Target, a SnoaL-like domain-containing protein: MNRSTSITAAVAISTYILAKDSNRPQLMKHAFAEDCELEMVVKTDAISFPSSAKGLAQITEVLVTGFGDQYENVRTFCLSRPNAGYRPQFRCDWLVGMSARQGGAVRVGCGHYDWGFASADDGRVTKLVIDIEVMCVLPVADSEPIMQWLAALPYPWCSDVQARERIPDIDALRPIERFLGGRT

Starting design, a 71-residue minibinder: NSSSEDEEEAELEAEEELFEFLLTELFKLEEQLKGASPEEREELEKLIDKVDKDWLKVYNRIKKRIKKARR

The two are predicted to dock like this:
């Protein structure tokens, strides 16, 4: 009986990002506790999620498999990295880019993660609040410069300065640029 | 005993960096797979399998290290 192994916030978050971006739902059990909770605060009409989900299976469907049915070429970045070791809570901003499987339109979004972790002897996520502040939808013609931008960023940890520095000069991305250039 | 705690924190950071490196490599290999020829695909799939196994080993080492440090 071994209930004393645990992971850090950085490991849990990185594992989740890979699970979602690569549509690898089997990784979610390494990042989230069985009785975890999800809250979605969606402040845009450009993307839709249920407002909440409970338990590893439902959260995996919402964030990974259901998401992956609609989107591909997903790259998610956390705009700050927690210090090494265990911590009970962590807040960070995020940036995401992806292509719609139908039609190829590109989405670029940003918002906030608010992570809650199990006790120090577990370290898996027990609660996640995802705040989607901005989601821009761009035509497929803009896909190449956007995907090249995102591919050049450090993954999965990228500072807002690094992301903003090379953001494509596309008017539709102005809300993303403003978010990245906000009070830091 | 503060020197011992500093050593354990530094070792954990190193393991987390290795974990993140392997995660990045796995992601890059999967991106390459999307455009691969049949011959390239076979080799990439073998590399992905190897990195995935190495990733899991590091993940499990981190879990054990945290347990030891917390004792």
């Amino acid at each position: 009986m071994n209930r004393s192994t645990s992971i850090t916030a950085a490991v849990a978050i990185s594992t989740y990002i890979l699970a979602k971006d690569s549509n690898r739902p089997q990784l979610m059990k390494h990042a989230f506790a069985e009785d975890c909770e999800l809250e979605m605060v969606v402040k845009t009409d450009a993307i839709s999620f249920p407002s909440s989900a409970k338990g590893l299976a439902q959260i995996t469907e919402v964030l990974v498999t259901g998401f992956g049915d609609q989107y591909e070429n997903v790259r998610t970045f956390c705009l700050s990295r927690p210090n090494a070791g265990y911590r009970p809570q962590f807040r960070c901003d995020w940036l995401v880019g992806m292509s719609a499987r139908q039609g190829g339109a590109v989405r670029v979004g940003c918002g906030h993660y608010d992570w809650g972790f199990a006790s120090a002897d577990d370290g898996r996520v027990t609660k996640l609040v995802i705040d989607i502040e901005v989601m821009c939808v761009l035509p497929v013609a803009d896909s190449e410069p956007i995907m090249q931008w995102l591919a050049a960023l450090p993954y999965p940890w990228c500072s807002d300065v690094q992301a903003r520095e090379r953001i494509p000069d596309i008017d539709a991305l102005r809300p993303i640029e403003r978010f990245l250039g906000g009070r830091t | 005993n503060s020197s011992s705690e500093d050593e354990e924190e530094a070792e954990l950071e190193a393991e987390e960096e290795l974990f993140e490196f392997l995660l990045t490599e796995l992601f890059k290999l999967e991106e390459q797979l999307k455009g691969a020829s049949p011959e390239e695909r076979e080799e990439l799939e073998k590399l992905i399998d190897k990195v995935d196994k190495d990733w899991l080993k590091v993940y499990n080492r981190i879990k054990k290290r945290i347990k030891k440090a917390r004792r």

The site centers on a helical stretch of the target that presents V11, S14, T15 and L18, with L27 and H30 alongside. Around it lie the target's N-terminal loop (T5 to T8), the aromatic loop residues Y155 and W157, and the arginines R24, R75 and R81. The binder covers this surface with two helices. Helix 1 runs past the arginines and the aromatic loop, while helix 2 faces the N-terminal loop and H30. All structures and binding outcomes here are predictions from modeled complexes, not measurements.

Trial 1 puts E16R, E30R and Y59H into the starting design, and the predicted effect on binding is unfavorable. In helix 1, E16 normally pairs with target R81 and E30 with target R24. In helix 2, Y59 rests against target I7, V11 and H30 and hydrogen bonds to the H30 backbone. The variant cannot be placed reliably, so its contacts are unknown. Putting arginines opposite arginines is a reasonable suspect, but the three mutations are not separated here. The starting sequence remains the working design.

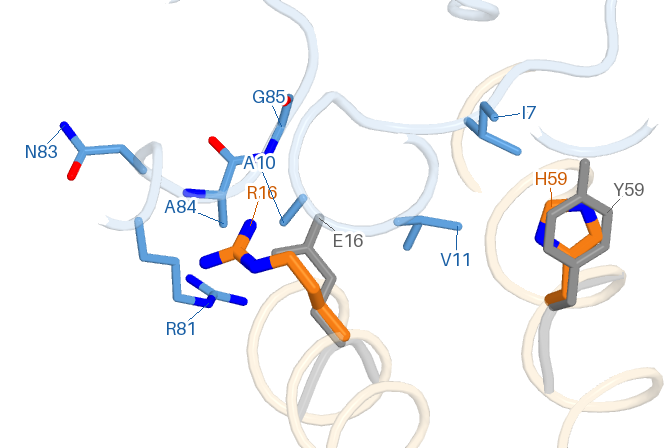
E16R and Y59H, overlaid on the earlier pose near target I7, V11, R81 and A84, with old side chains gray, new ones orange and target residues blue. Here and below, any dashes link polar atoms that lie close in one sampled model; only those that persist from model to model count as bonds in the text.

Trial 2 is K63A, after which the binder is predicted to bind more tightly. The lysine in helix 2 lies against target T5, S6 and I7, whereas alanine only grazes T5 and S6. Nearby, binder Y59 picks up a contact with T5. One reading is that a long, charged side chain crowds this loop, and trimming it lets the helix settle. K63A joins the working design.

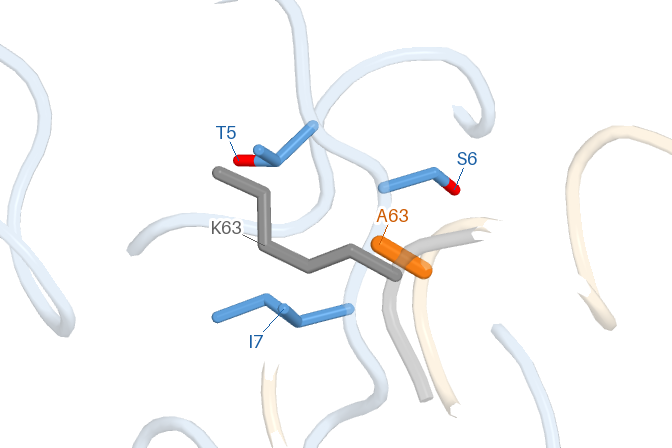
K63A beside target T5, S6 and I7.

Trial 3 is W55A, and with it in place the binder is predicted to bind much worse. W55 reaches from helix 2 to target T15, L27 and H30. Alanine leaves only a methyl group where the indole covered that patch, and no dependable bound arrangement emerges. Lost hydrophobic burial is the probable cause, and W55 stays.

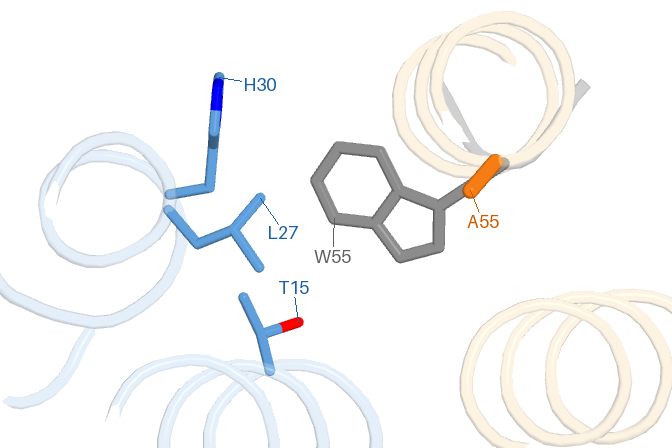
W55A with target T15, L27 and H30.

Trial 4 tries W55L, and predicted binding goes down sharply. Again the model cannot settle on a placement. Leucine is hydrophobic and considerably larger than alanine, so the two results suggest that greasiness alone is insufficient. Spanning target T15, L27 and H30 seems to take the breadth of a large, flat ring. The working design keeps its tryptophan.

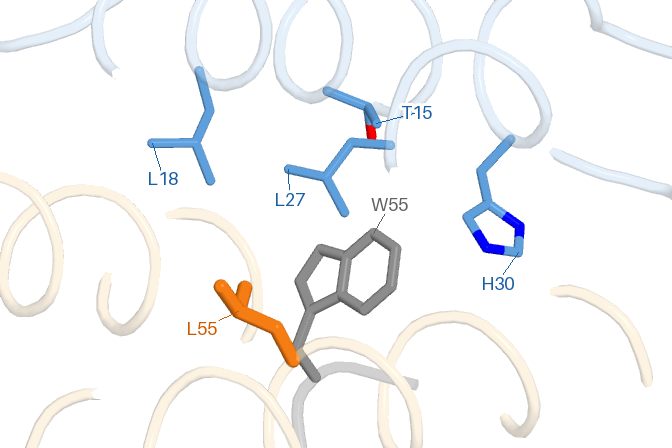
W55L with target T15, L18, L27 and H30.

For trial 5, E16W, the predicted change in binding is a large decrease. Binder E16 hydrogen bonds to target T8, sits against T8 and A84, and forms a salt bridge with R81. Tryptophan is far bulkier and carries no charge, and the resulting complex is too uncertain to read. Together with trial 1, this suggests that the spot suits a modestly sized acid. The mutation is dropped.

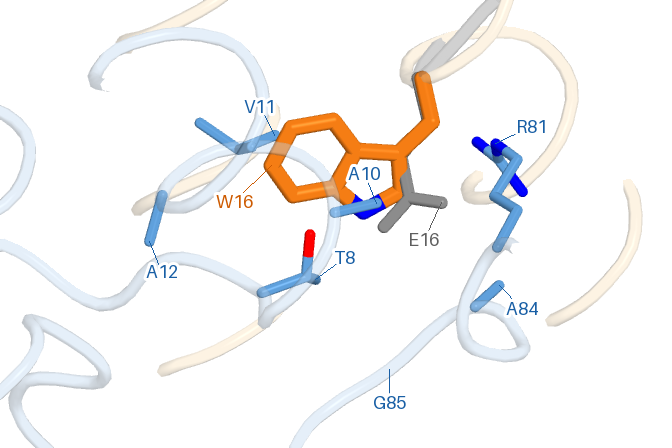
E16W, overlaid on the earlier pose, among target T8, V11, R81, A84 and G85.

Trial 6, F27A, is strongly unfavorable for modeled binding. This helix 1 phenylalanine lies among target L18, R75 and Y155, a good setting for a ring, which can pack against aliphatic, guanidinium and aromatic groups alike. The alanine variant gives no trustworthy pose, presumably because it leaves that space unfilled. F27 is retained.

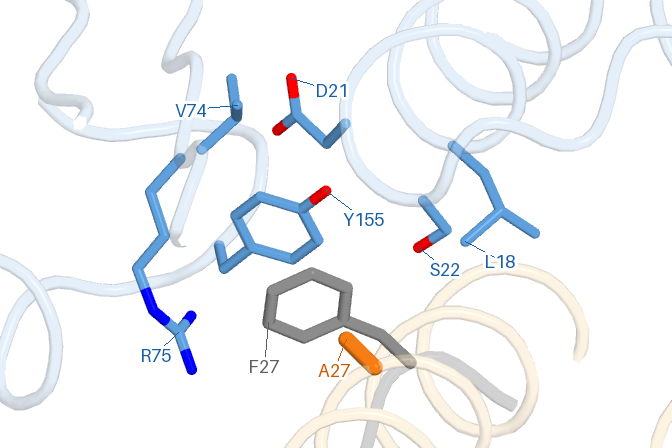
F27A among target L18, D21, R75 and Y155.

After trial 7's F19M, the binder is expected to bind far more loosely. F19, on helix 1, contacts target V11, which binder Y59 and I62 also approach from helix 2. With methionine, the binder's position becomes uncertain. The modest contact with V11 hardly explains so large a loss, though a rigid ring may organize this cluster better than a flexible chain does. F19 stays.

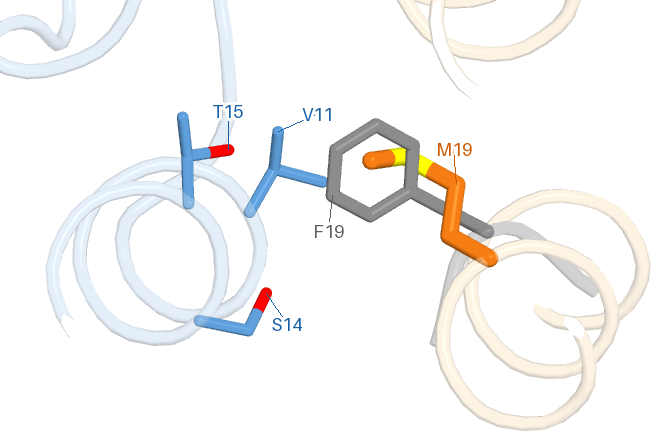
F19M next to target V11, S14 and T15.

Trial 8 is D52N, and with it in place the binder is predicted to bind much worse. In the working design, D52 on helix 2 forms a salt bridge with target R24. Asparagine has nearly the same shape without the charge, which points to an electrostatic cost in this version of the binder. There is no reliable structure of the variant to check that against. D52N is discarded.

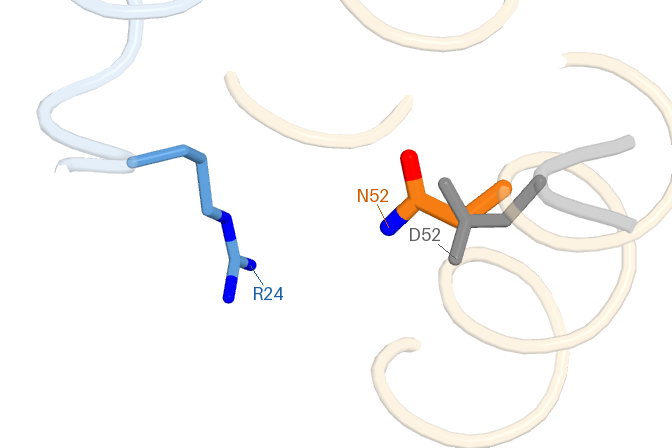
D52N opposite target R24.

Trial 9 combines E20V, L23E and E30M, all on helix 1, and predicted binding stays about where it was. V20 still touches target W157 but gives up the hydrogen bond to it and the salt bridge to R81, which pairs with binder E17 instead. E23 keeps leucine's contacts with target S14 and L18 and adds hydrogen bonds to S14 and the T15 backbone. M30 loses the salt bridge to target R24 and only brushes S22 and R24. Gains and losses may cancel, so no single mutation can be called neutral. None is kept.

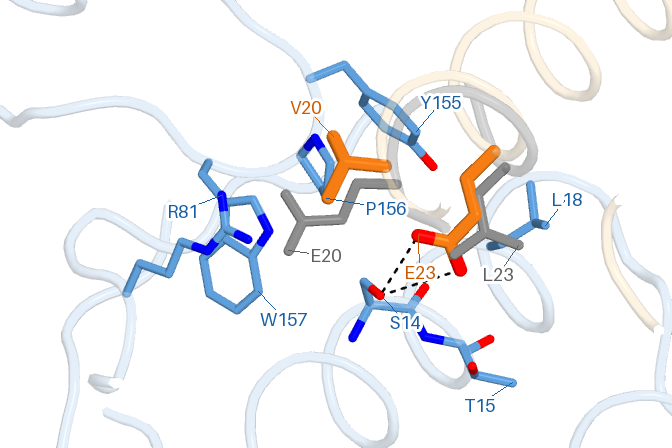
L23E and E20V with target S14, T15, L18, R81 and W157.

For trial 10, L23V, the computed change in binding is a large increase. Valine meets the same target residues as leucine, S14 and L18, while binder F27 gains a contact with target D21. Those contacts alone do not account for the size of the effect. Possibly the shorter side chain fits better where the helices meet and lets helix 1 sit closer. L23V enters the working design.

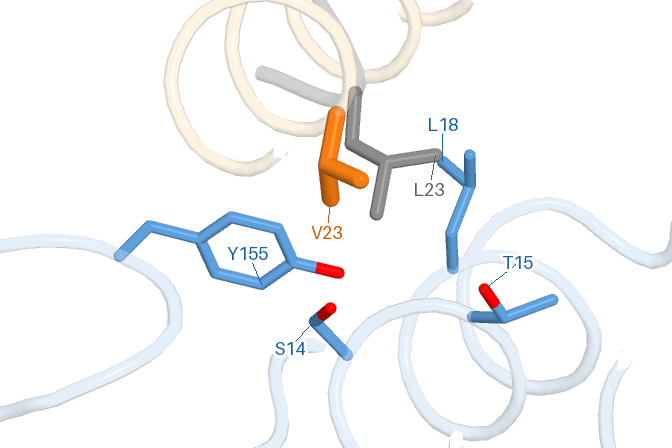
L23V with target S14, T15, L18 and Y155.

Trial 11, E30Y, is predicted to be favorable. The glutamate touches target S22 and R24 and forms a salt bridge with the latter. Tyrosine still touches both and extends to L18, which binder F27 now contacts too. Binder D52 also loses its salt bridge to R24, and I66 its contact with target I7. Better packing around L18 apparently outweighs these losses, so ion pairs with R24 look dispensable once this ring is present. E30Y is carried forward.

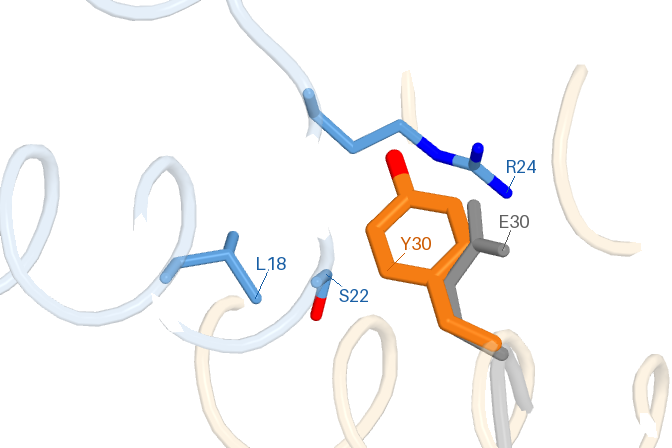
E30Y beside target L18, S22 and R24.

Trial 12 is T24A, after which the binder is expected to bind much as before. The helix 1 threonine hydrogen bonds to the backbone of target Y155, and alanine makes only marginal contact there. Such a bond may be worth little if water can satisfy the same groups. The working design is unchanged.

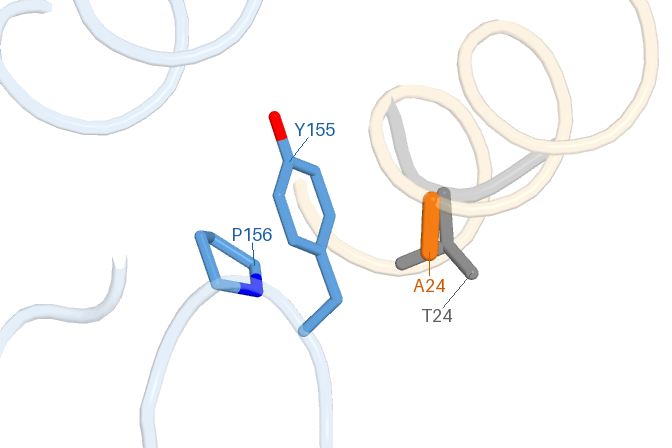
T24A near target Y155 and P156.

Trial 13 brings V23M, Y59F and R70H, and with them in place the binder is expected to bind much worse. M23 reaches beyond target S14 and L18 to Y155 and P156. F59 stays on target I7, V11 and H30 but, lacking the hydroxyl, loses the H30 backbone hydrogen bond along with the T5 contact. At the end of helix 2, H70 still touches target A120 but loses arginine's hydrogen bonds to S6 and the A120 backbone. Crowding at position 23, the missing hydrogen bonds, or both could be responsible. All three mutations are dropped.

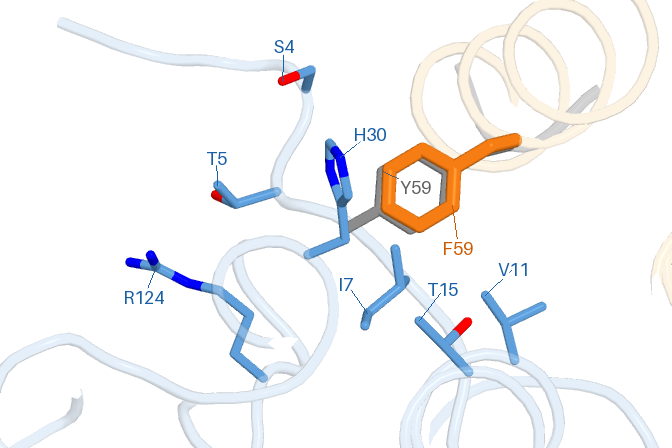
Y59F among target T5, I7, V11 and H30.

Trial 14 combines E9Q, T24A and D52E, and predicted binding goes up. Neither E9 nor D52 has a persistent target contact beforehand, and afterward Q9 just skims target A84 and E52 target R24. A24 again gives up the bond to the Y155 backbone, and binder R70 loses its bond to the target A120 backbone. These contacts offer no clear explanation. Since T24A alone makes little difference, the benefit probably involves E9Q, D52E or the combination. All three join the working design.

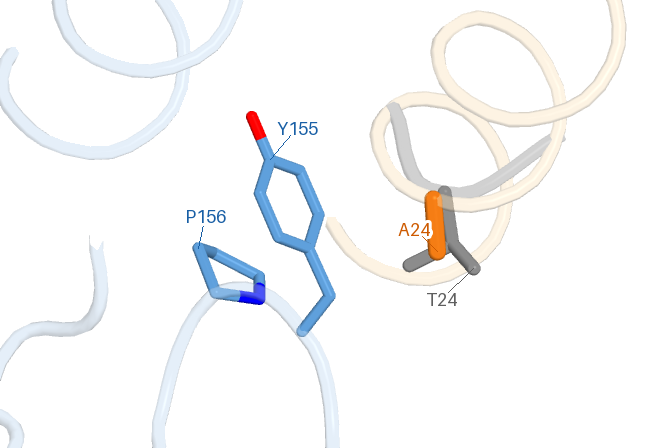
T24A alongside target Y155 and P156.

For trial 15, F19Y, the predicted change in binding is essentially none. The ring stays on target V11 and its new hydroxyl hydrogen bonds to T15, while binder W55 loses its contact with T15. This may be an even trade. Set beside F19M, it suggests that the aromatic ring is the important feature. The working design keeps F19.

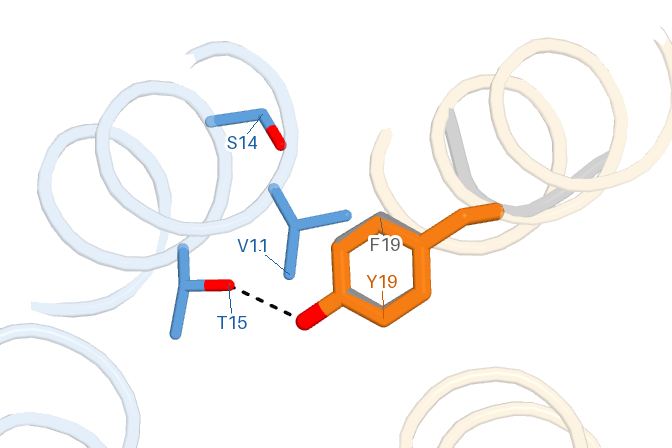
F19Y next to target V11, S14 and T15.

Trial 16 tests E17D, G35K and I66M, with no appreciable effect on modeled binding. D17 forms a salt bridge with target R81 where E17 had no lasting contact, and position 35 stays out of the interface. M66 adds target G85 and Y86 to the S6 and T8 that isoleucine already touches. Elsewhere, binder V23 reaches target P156 and E52 pairs with R24, but binder E20 loses its hydrogen bond to W157. The added contacts bring no net benefit, and the mutations are not kept.

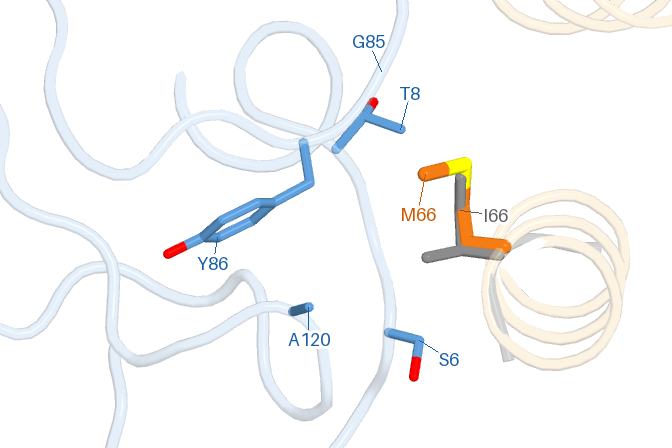
I66M with target S6, T8, G85, Y86 and A120.

The best design overall is the one from trial 14, carrying E9Q, L23V, T24A, E30Y, D52E and K63A. It is predicted to bind far better than the start, and its interface is modeled with confidence.

Final sequence: NSSSEDEEQAELEAEEELFEFLVAELFKLYEQLKGASPEEREELEKLIDKVEKDWLKVYNRIAKRIKKARR

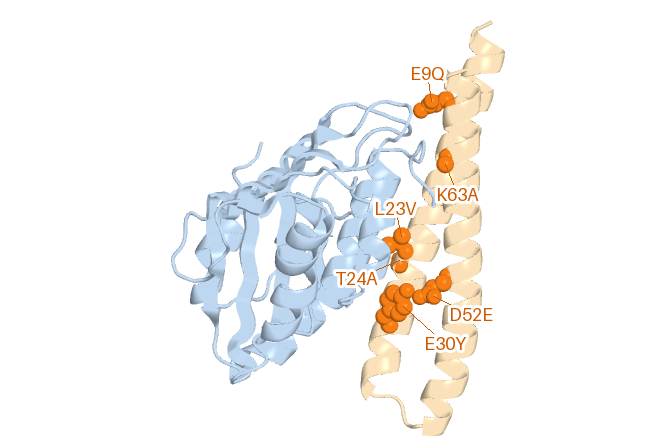
The final complex, with the target pale blue, the binder pale orange and side chains that differ from the start as orange spheres.

Against this target, the predictions favor an aromatic binder face: a ring at 19 over target V11, F27 between L18, R75 and Y155, Y30 across L18, S22 and R24, and W55 over T15, L27 and H30. They also favor compact side chains at two positions, valine at 23 against target S14 and L18, and alanine at 63 beside the N-terminal loop.

Among the binder's polar residues, the predictions support E16 facing target T8 and R81, and an acid over an amide at 52, although that residue's salt bridge does not always persist. E20, Y59 and R70 are sensible to keep, with the caveat that each is changed only alongside other mutations. The things to avoid are replacing the rings at 19, 27 or 55 with nonaromatic side chains, and putting bulk or, probably, positive charge at 16. Extra hydrogen bonds and salt bridges do not reliably improve predicted binding here, and the clearest gains come from matching side-chain size and shape to the surface.